Engineer: The target is a DUF6314 family protein from Planktotalea sp.

Target sequence: MTVSTSNFLGHWQIERTIDDVLSQSGAVFAGTASISRNIPHWIYAEVGTLTMAGSKPMMAERQYLWRPDENGFDIFFSDERFFHRLTLSGQTQAAHWCDPDQYDVIYDFTDFPQWKSTWRVTGPRKNYVMHSMFSRA

Starting minibinder: MVTIEVDKAQLDRIDARFGAYAGGPARNFTLRSPDGLEIRVRARSPNRAVVDVTPELAEALRRFLAQ

Predicted structure:
């Protein structure tokens, strides 16, 4: 069974945890994302509630640009700088160097339309892991 | 909203503080509290960004950036 880029269009529910090793604390995020066609790039937009340990919940939102091809997406920041590539292949990996920090991701599409990402971020002032679970709304 | 332009060093400090919560490098994100306090970061280039904050946060942001 093959997942195609068009299968990502529409609305997603997101559940996310962030485990910050340096502060020995964490956060949870619950929200939604939309992935929609646009020219020249598709728009990924997420919004939801971010709750840091010991703090009141906050609304958080962000966007990325997604450019599809036959095997996945090139993902860009909103200012069109390249971030990383998402390859549609069961479980896949990517990385991004944003000096002085290293961003590593594993995507898991094996249970699509449920899919996951796990980011590990390391640097002089960062050491955290972010787990995200996506499901259809 | 009060708009403050930041350089690379200031952007790196914002990213160190908020990056995990922005879900990646802190280039383009918004956080808004229930009582209406807001911070929005918008990258212009690798070395420049604009930060918009509600007026109540402006002094605290300037102090944070001056460190």
């Amino acid at each position: 069974m093959t997942v195609s880029t068009s299968n990502f269009l529409g609305h997603w529910q997101i559940e996310r945890t962030i485990d910050d090793v340096l502060s020995q604390s964490g956060a949870v995020f619950a929200g939604t994302a939309s992935i929609s066609r646009n020219i020249p790039h598709w728009i990924y937009a997420e919004v939801g509630t971010l709750t840091m340990a010991g703090s009141k919940p906050m609304m958080a939102e962000r966007q990325y640009l997604w450019r599809p091809d036959e095997n996945g997406f090139d993902i860009f920041f909103s200012d069109e700088r390249f971030f990383h590539r998402l390859t549609l292949s069961g479980q896949t990996q990517a990385a991004h160097w944003c000096d002085p920090d290293q961003y590593d991701v594993i995507y898991d599409f094996t249970d699509f339309p449920q899919w996951k990402s796990t980011w590990r971020v390391t640097g002089p002032r960062k050491n955290y892991v972010m787990h995200s679970m996506f499901s259809r709304a | 909203m009060v708009t403050i332009e930041v350089d690379k060093a200031q952007l790196d400090r914002i990213d160190a503080r908020f990056g995990a919560y922005a879900g990646g490098p802190a280039r383009n994100f918004t956080l808004r509290s229930p009582d209406g306090l807001e911070i929005r970061v918008r990258a212009r280039s690798p070395n420049r960004a604009v930060v918009d904050v509600t007026p109540e946060l402006a002094e605290a942001l300037r102090r944070f950036l001056a460190q």

Analyst: Every structure here is a computed model, and the binding outcomes are predictions drawn from those models, not measurements.

Engineer: What's the likely effect of serine in place of the binder's Asn28?

Analyst: Likely no real change. On the second strand, Asn28 rests against target Ser78, and serine hydrogen-bonds to it instead. Either small polar side chain seems to serve. The starting design remains the parent.

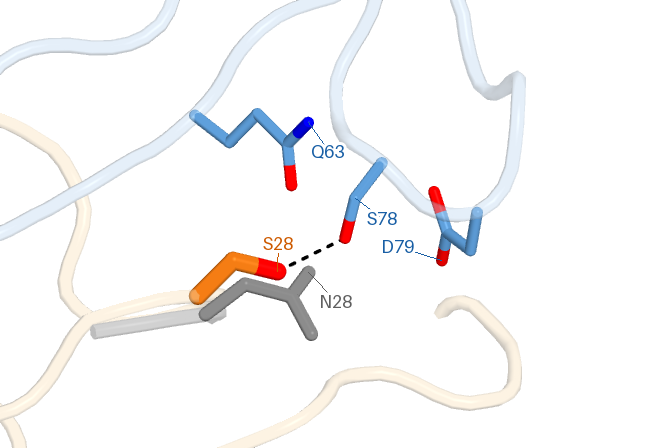
Serine in place of Asn28 near Ser78 and Asp79, with the old side chain gray, the new one orange and target residues blue. Dashes in these pictures mark polar contacts in a single prediction; a bond that most other predictions lack is treated as absent in the text.

Engineer: Is binding impaired by tyrosine in place of Ala22 plus aspartate in place of Arg27?

Analyst: No, it's predicted to be preserved. Both are loop positions. Tyr22 trades a backbone hydrogen bond to target Arg62 for broader packing and a hydrogen bond to target Glu46, while Asp27 gives up the salt bridge to target Asp79. Gain and loss may cancel. Neither is kept.

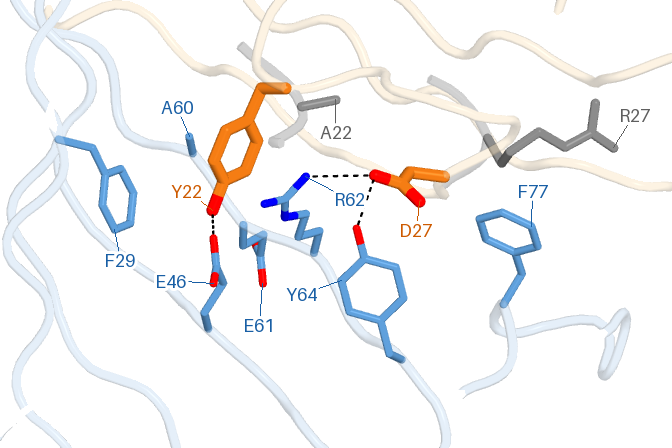
Tyrosine in place of Ala22 and aspartate in place of Arg27, with target Glu46, Arg62 and Phe77.

Engineer: With histidine in place of Leu31 and alanine in place of Pro46, is the binder stronger or weaker?

Analyst: Stronger, by prediction. Leu31 touches target Ala60, and the histidine ring reaches Met58 too, which may secure the second strand. Ala46 meets target Arg81 as proline does. Credit can't be divided, and the pair goes into the new parent.

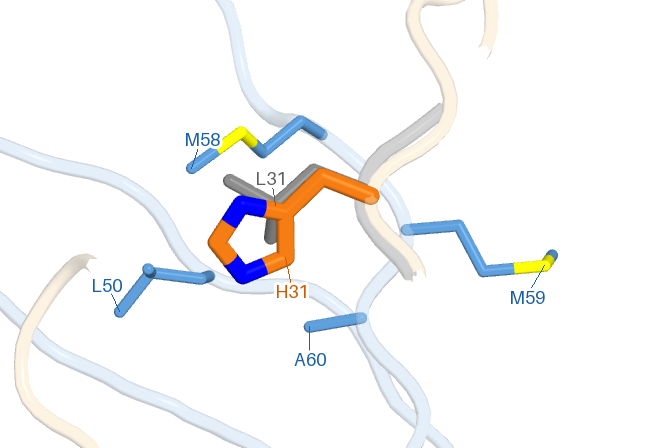
Histidine in place of Leu31, with target Met58 and Ala60.

Engineer: Does alanine in place of Asp15, with lysine in place of Arg32, enhance binding?

Analyst: No, it reduces predicted binding. The first helix loses Asp15's salt bridge to target Lys126. Lys32 keeps the backbone pairing with target Met59 but lacks arginine's salt bridge to Glu61. Either loss could matter, and the parent stays.

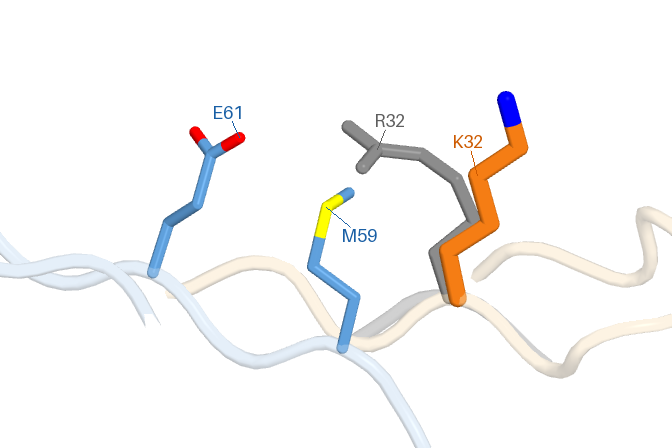
Lysine in place of Arg32, with target Met59 and Glu61.

Engineer: What's the likely effect of alanine in place of Lys8 and glutamate in place of Arg27?

Analyst: Likely a large loss, with no reliable docking. Helical Lys8 only grazes target Asp99, and Arg27 sits near the like charge of target Arg81. Since an acid at 27 is tolerated alongside Tyr22, charge alone doesn't explain this. Both are dropped.

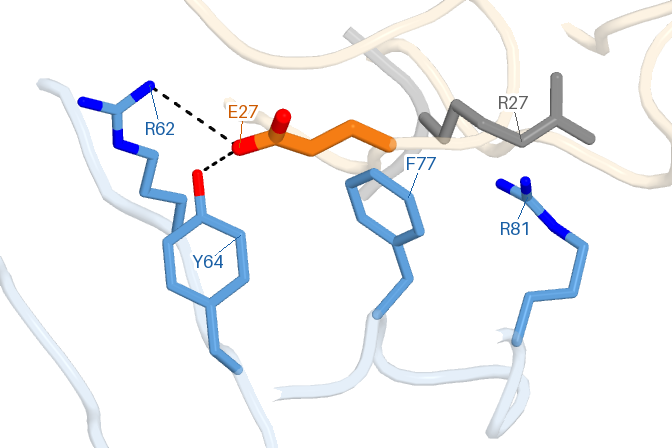
Glutamate in place of Arg27, with target Phe77 and Arg81.

Engineer: Is binding impaired by aspartate in place of Ala20 and arginine in place of Ala43?

Analyst: Yes, severely in the prediction, which finds no convincing complex. Ala20 lies in the loop by target Leu50, and Ala43 on the third strand by target Asp79 and Arg81. Charged, larger side chains may not fit one or both spots. Both alanines stay.

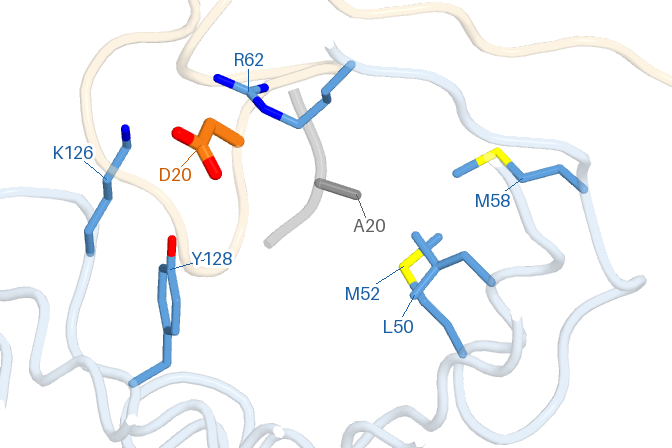
Aspartate in place of Ala20, laid onto the parent's pose near target Leu50 and Met52.

Engineer: Stronger or weaker with tryptophan in place of both Tyr21 and Phe29?

Analyst: Weaker, the model suggests. Trp21 retains much of tyrosine's packing and adds target Leu50, but loses Tyr128 and the hydrogen bond to target Asp20. Trp29 leans on target Arg62 as before. The cost can't be assigned to either, and the pair is dropped.

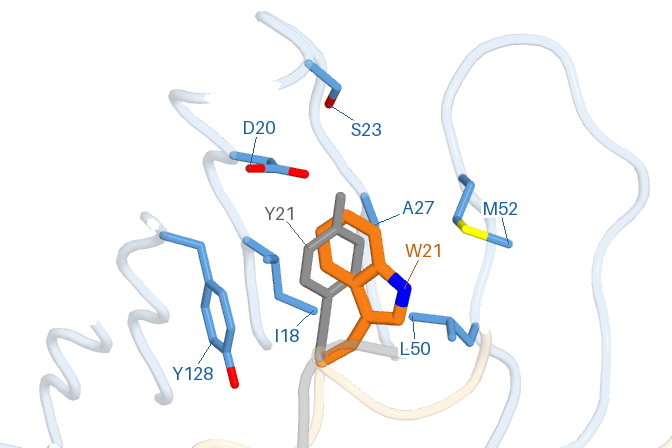
Tryptophan in place of Tyr21, with target Ile18, Asp20, Leu50 and Met52.

Engineer: Does proline in place of Ala20, with glutamate in place of Asp35, enhance binding?

Analyst: Yes, it enhances predicted binding. Asp35 has no lasting contact, whereas the longer glutamate reaches from its loop to form a salt bridge with target Lys56. Pro20 just brushes target Tyr128 but may stiffen its own loop. Either could help, and both join the parent.

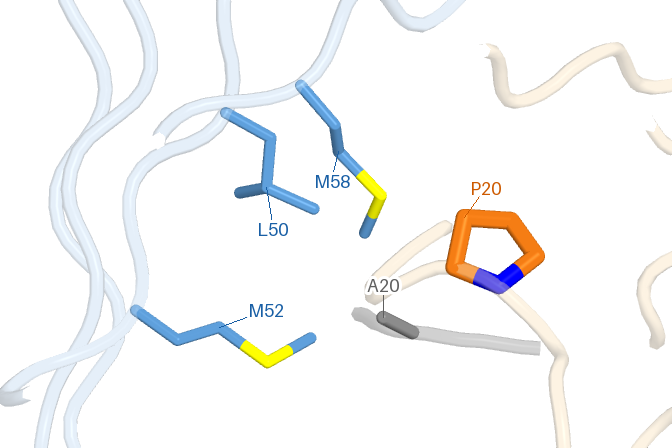
Proline in place of Ala20, with target Leu50, Met52 and Met58.

Engineer: What's the likely effect of asparagine in place of the binder's Phe29?

Analyst: Likely a large loss, leaving no dependable binding pose. Phe29 makes only glancing contact with target Glu61 and Arg62, so its ring may chiefly support the binder's own strand and loop. It stays.

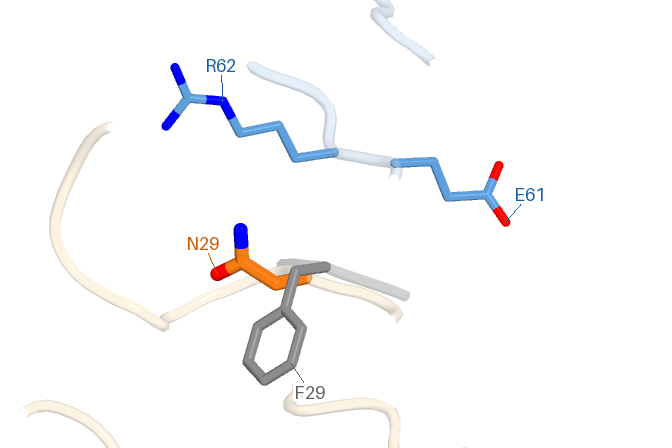
Asparagine in place of Phe29, with target Glu61 and Arg62.

Engineer: Is binding impaired by aspartate in place of Ala22 and leucine in place of Arg32?

Analyst: Yes, heavily, by prediction; the model can't place the binder with confidence. Ala22's backbone hydrogen-bonds to target Arg62 and Tyr128, and Arg32 pairs with target Met59. Burying an acid at 22 or removing the long polar side chain at 32 might be responsible. Neither is kept.

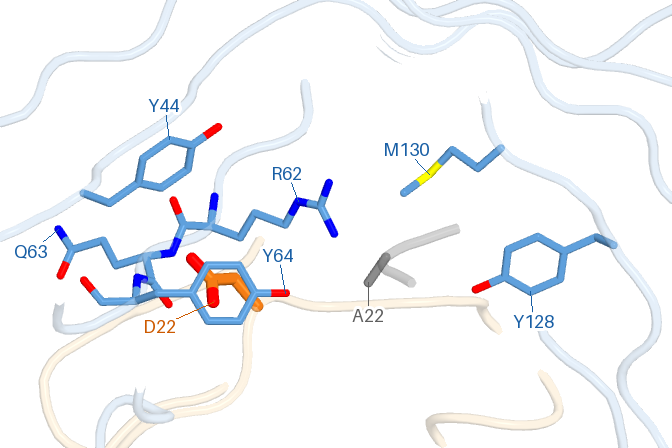
Aspartate in place of Ala22, laid onto the parent's pose near target Arg62 and Tyr128.

Engineer: Stronger or weaker with glycine in place of Ala43?

Analyst: Predicted to be much weaker. Both residues hardly reach target Asp79, yet the binder's Ala22 and Gly23 lose their backbone hydrogen bonds to target Tyr128. Glycine may loosen the third strand and shift the loop indirectly. Alanine stays.

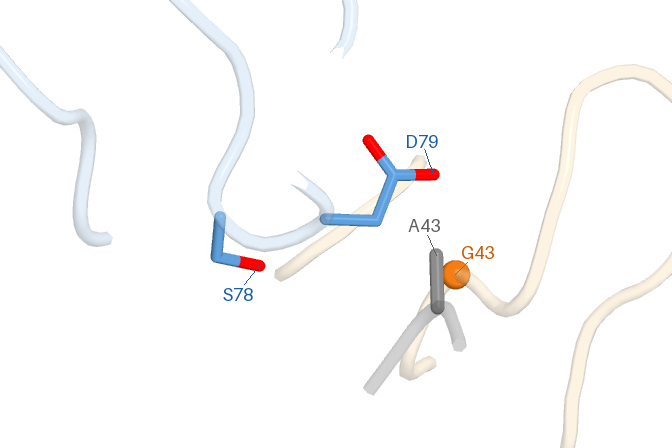
Glycine in place of Ala43, with target Ser78 and Asp79.

Engineer: Does leucine in place of Tyr21, with tyrosine in place of Arg27, enhance binding?

Analyst: No, predicted binding falls sharply. Leu21 touches only target Leu50 and Met52, abandoning Ile18, Asp20, Ala27 and Tyr128. Tyr27 adds packing against target Arg81 and Cys98 but forfeits the Asp79 salt bridge. Leucine may be too small for its patch, though either substitution could contribute. The parent stands.

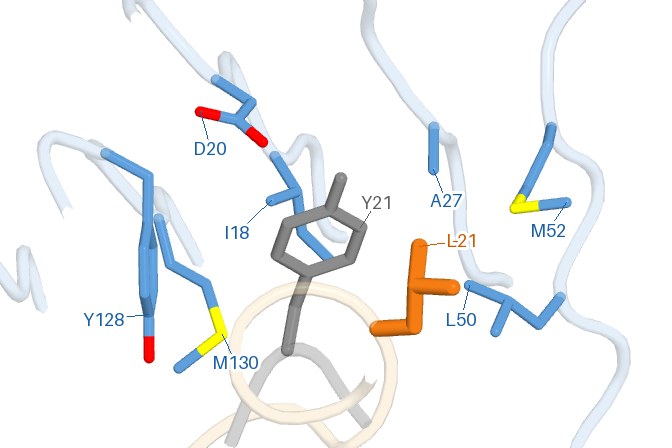
Leucine in place of Tyr21, with target Ile18, Asp20, Leu50 and Met52.

Engineer: What's the likely effect of aspartate in place of Pro34?

Analyst: Likely no real change. This loop position swaps a faint contact with target Pro57 for a faint one with Lys56. Proline stays.

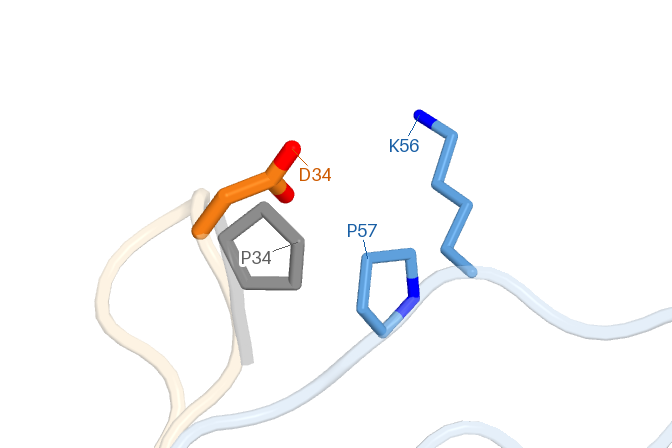
Aspartate in place of Pro34, with target Lys56 and Pro57.

Engineer: Is binding impaired by tryptophan in place of Tyr21 on its own?

Analyst: Not at all; it's predicted to be enhanced. The larger ring covers target Ile18, Asp20, Ala27 and Met52 and adds Gly26, while Pro20 settles against target Asp20 and Tyr128. That packing apparently outweighs the lost hydrogen bonds. The earlier double tryptophan may have suffered from Trp29 or from its different parent. Trp21 is carried forward.

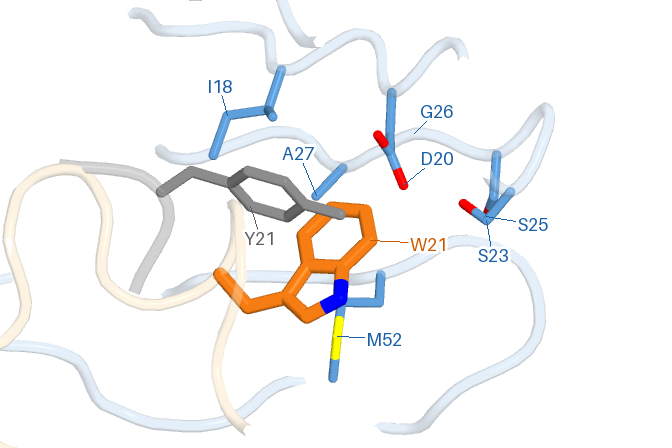
Tryptophan in place of Tyr21, with target Ile18, Asp20, Gly26, Ala27 and Met52.

Engineer: Stronger or weaker with aspartate in place of Pro34 and phenylalanine in place of Leu61?

Analyst: Weaker in the prediction. Asp34 loses touch with target Pro57. Position 61, on the second helix, has no steady contact either way, so the bulkier ring may disturb the binder's fold. Both are dropped.

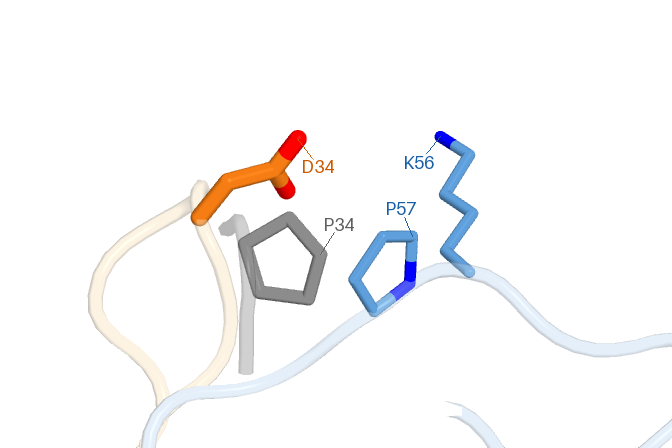
Aspartate in place of Pro34 in the Phe61 variant, with target Lys56 and Pro57.

Engineer: Does aspartate in place of Pro34, with tyrosine in place of Asp52, enhance binding?

Analyst: No, it reduces predicted binding. Asp34 skims target Lys56, and position 52, on the fourth strand, stays off the interface. The binder's Ala22 and Pro25 lose backbone hydrogen bonds to target Arg62, for reasons the contacts don't reveal. The parent is unchanged.

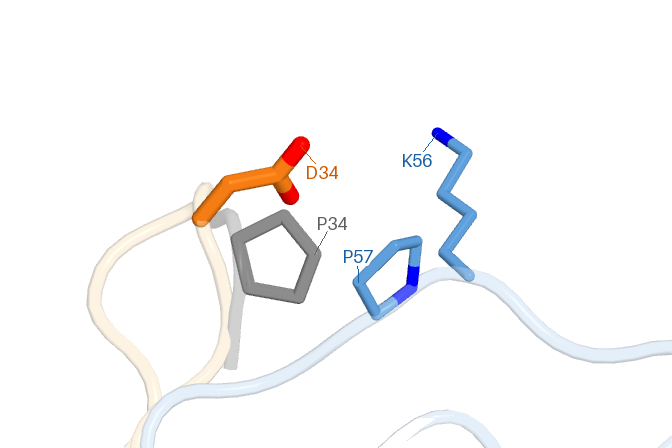
Aspartate in place of Pro34 in the Tyr52 variant, with target Lys56 and Pro57.

Engineer: What's the likely effect of leucine in place of Phe18 with aspartate in place of Pro34?

Analyst: Likely a large loss. Neither new residue holds a target contact. Phe18, in the first helix, may brace the following loop, since Trp21 slips off target Asp20 and Pro25 loses its bond to target Arg62. Neither substitution is kept.

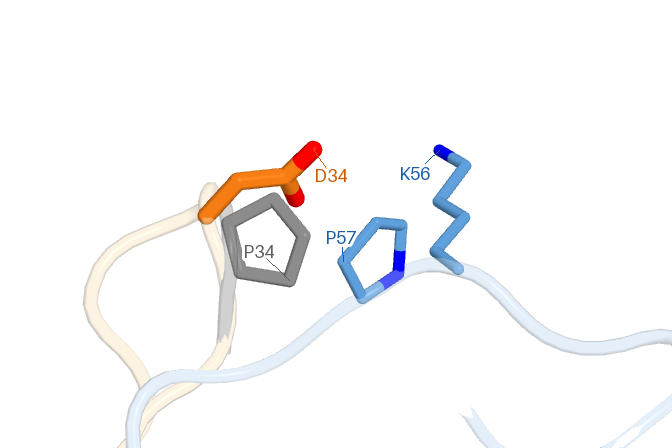
Aspartate in place of Pro34 in the Leu18 variant, with target Lys56 and Pro57.

Engineer: Is binding impaired by aspartate in place of Pro34 alone in this parent?

Analyst: No, it's predicted to be preserved. Packing against target Pro57 again gives way to a light touch on Lys56. This suggests that Phe61, Tyr52 and Leu18 account for the losses in their rounds. The parent stays.

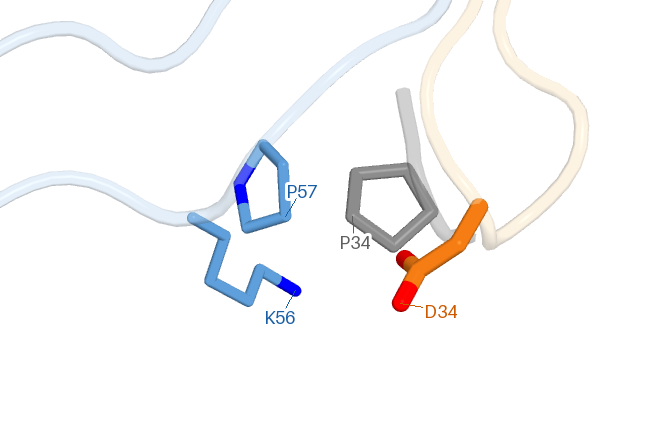
Aspartate in place of Pro34 alone, with target Lys56 and Pro57.

Engineer: Which design is best overall?

Analyst: The one with Pro20, Trp21, His31, Glu35 and Ala46, predicted to bind far better than the start, with a confidently modelled interface.

Final sequence: MVTIEVDKAQLDRIDARFGPWAGGPARNFTHRSPEGLEIRVRARSANRAVVDVTPELAEALRRFLAQ

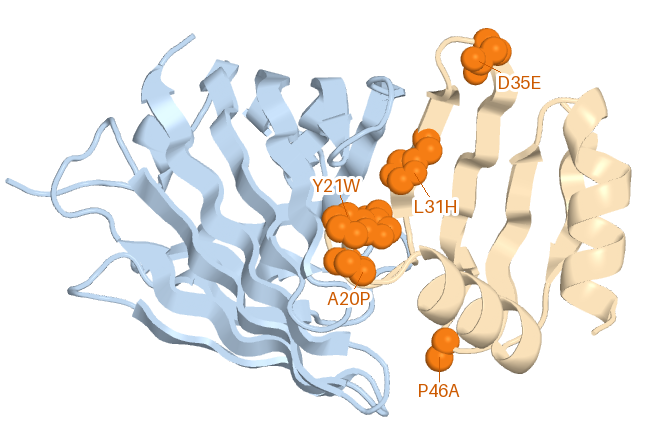
The final complex, with the target pale blue, the binder pale orange and side chains that differ from the start as orange spheres.

Engineer: What does this target want from a binder?

Analyst: The predictions favor a large aromatic at binder position 21, best as tryptophan, over the target's Ile18, Ala27 and Met52 patch, with proline just before it. The loop's backbone should hydrogen-bond to target Arg62, with Pro25 nestled against target Phe77, Phe83 and Tyr103.

They also favor backbone pairing of binder Thr30 and Arg32 with target Glu61 and Met59, His31 against target Met58 and Ala60, and acids at binder positions 15 and 35 for target Lys126 and Lys56. Some of these preferences rest on paired substitutions.

Position 28 accepts serine and position 34 aspartate. Avoid asparagine at 29 and glycine at 43, and be wary of leucine at 21 or acids at 20 and 22. Keep the binder's Phe18, Asp52 and Leu61, which appear to matter even without touching the target.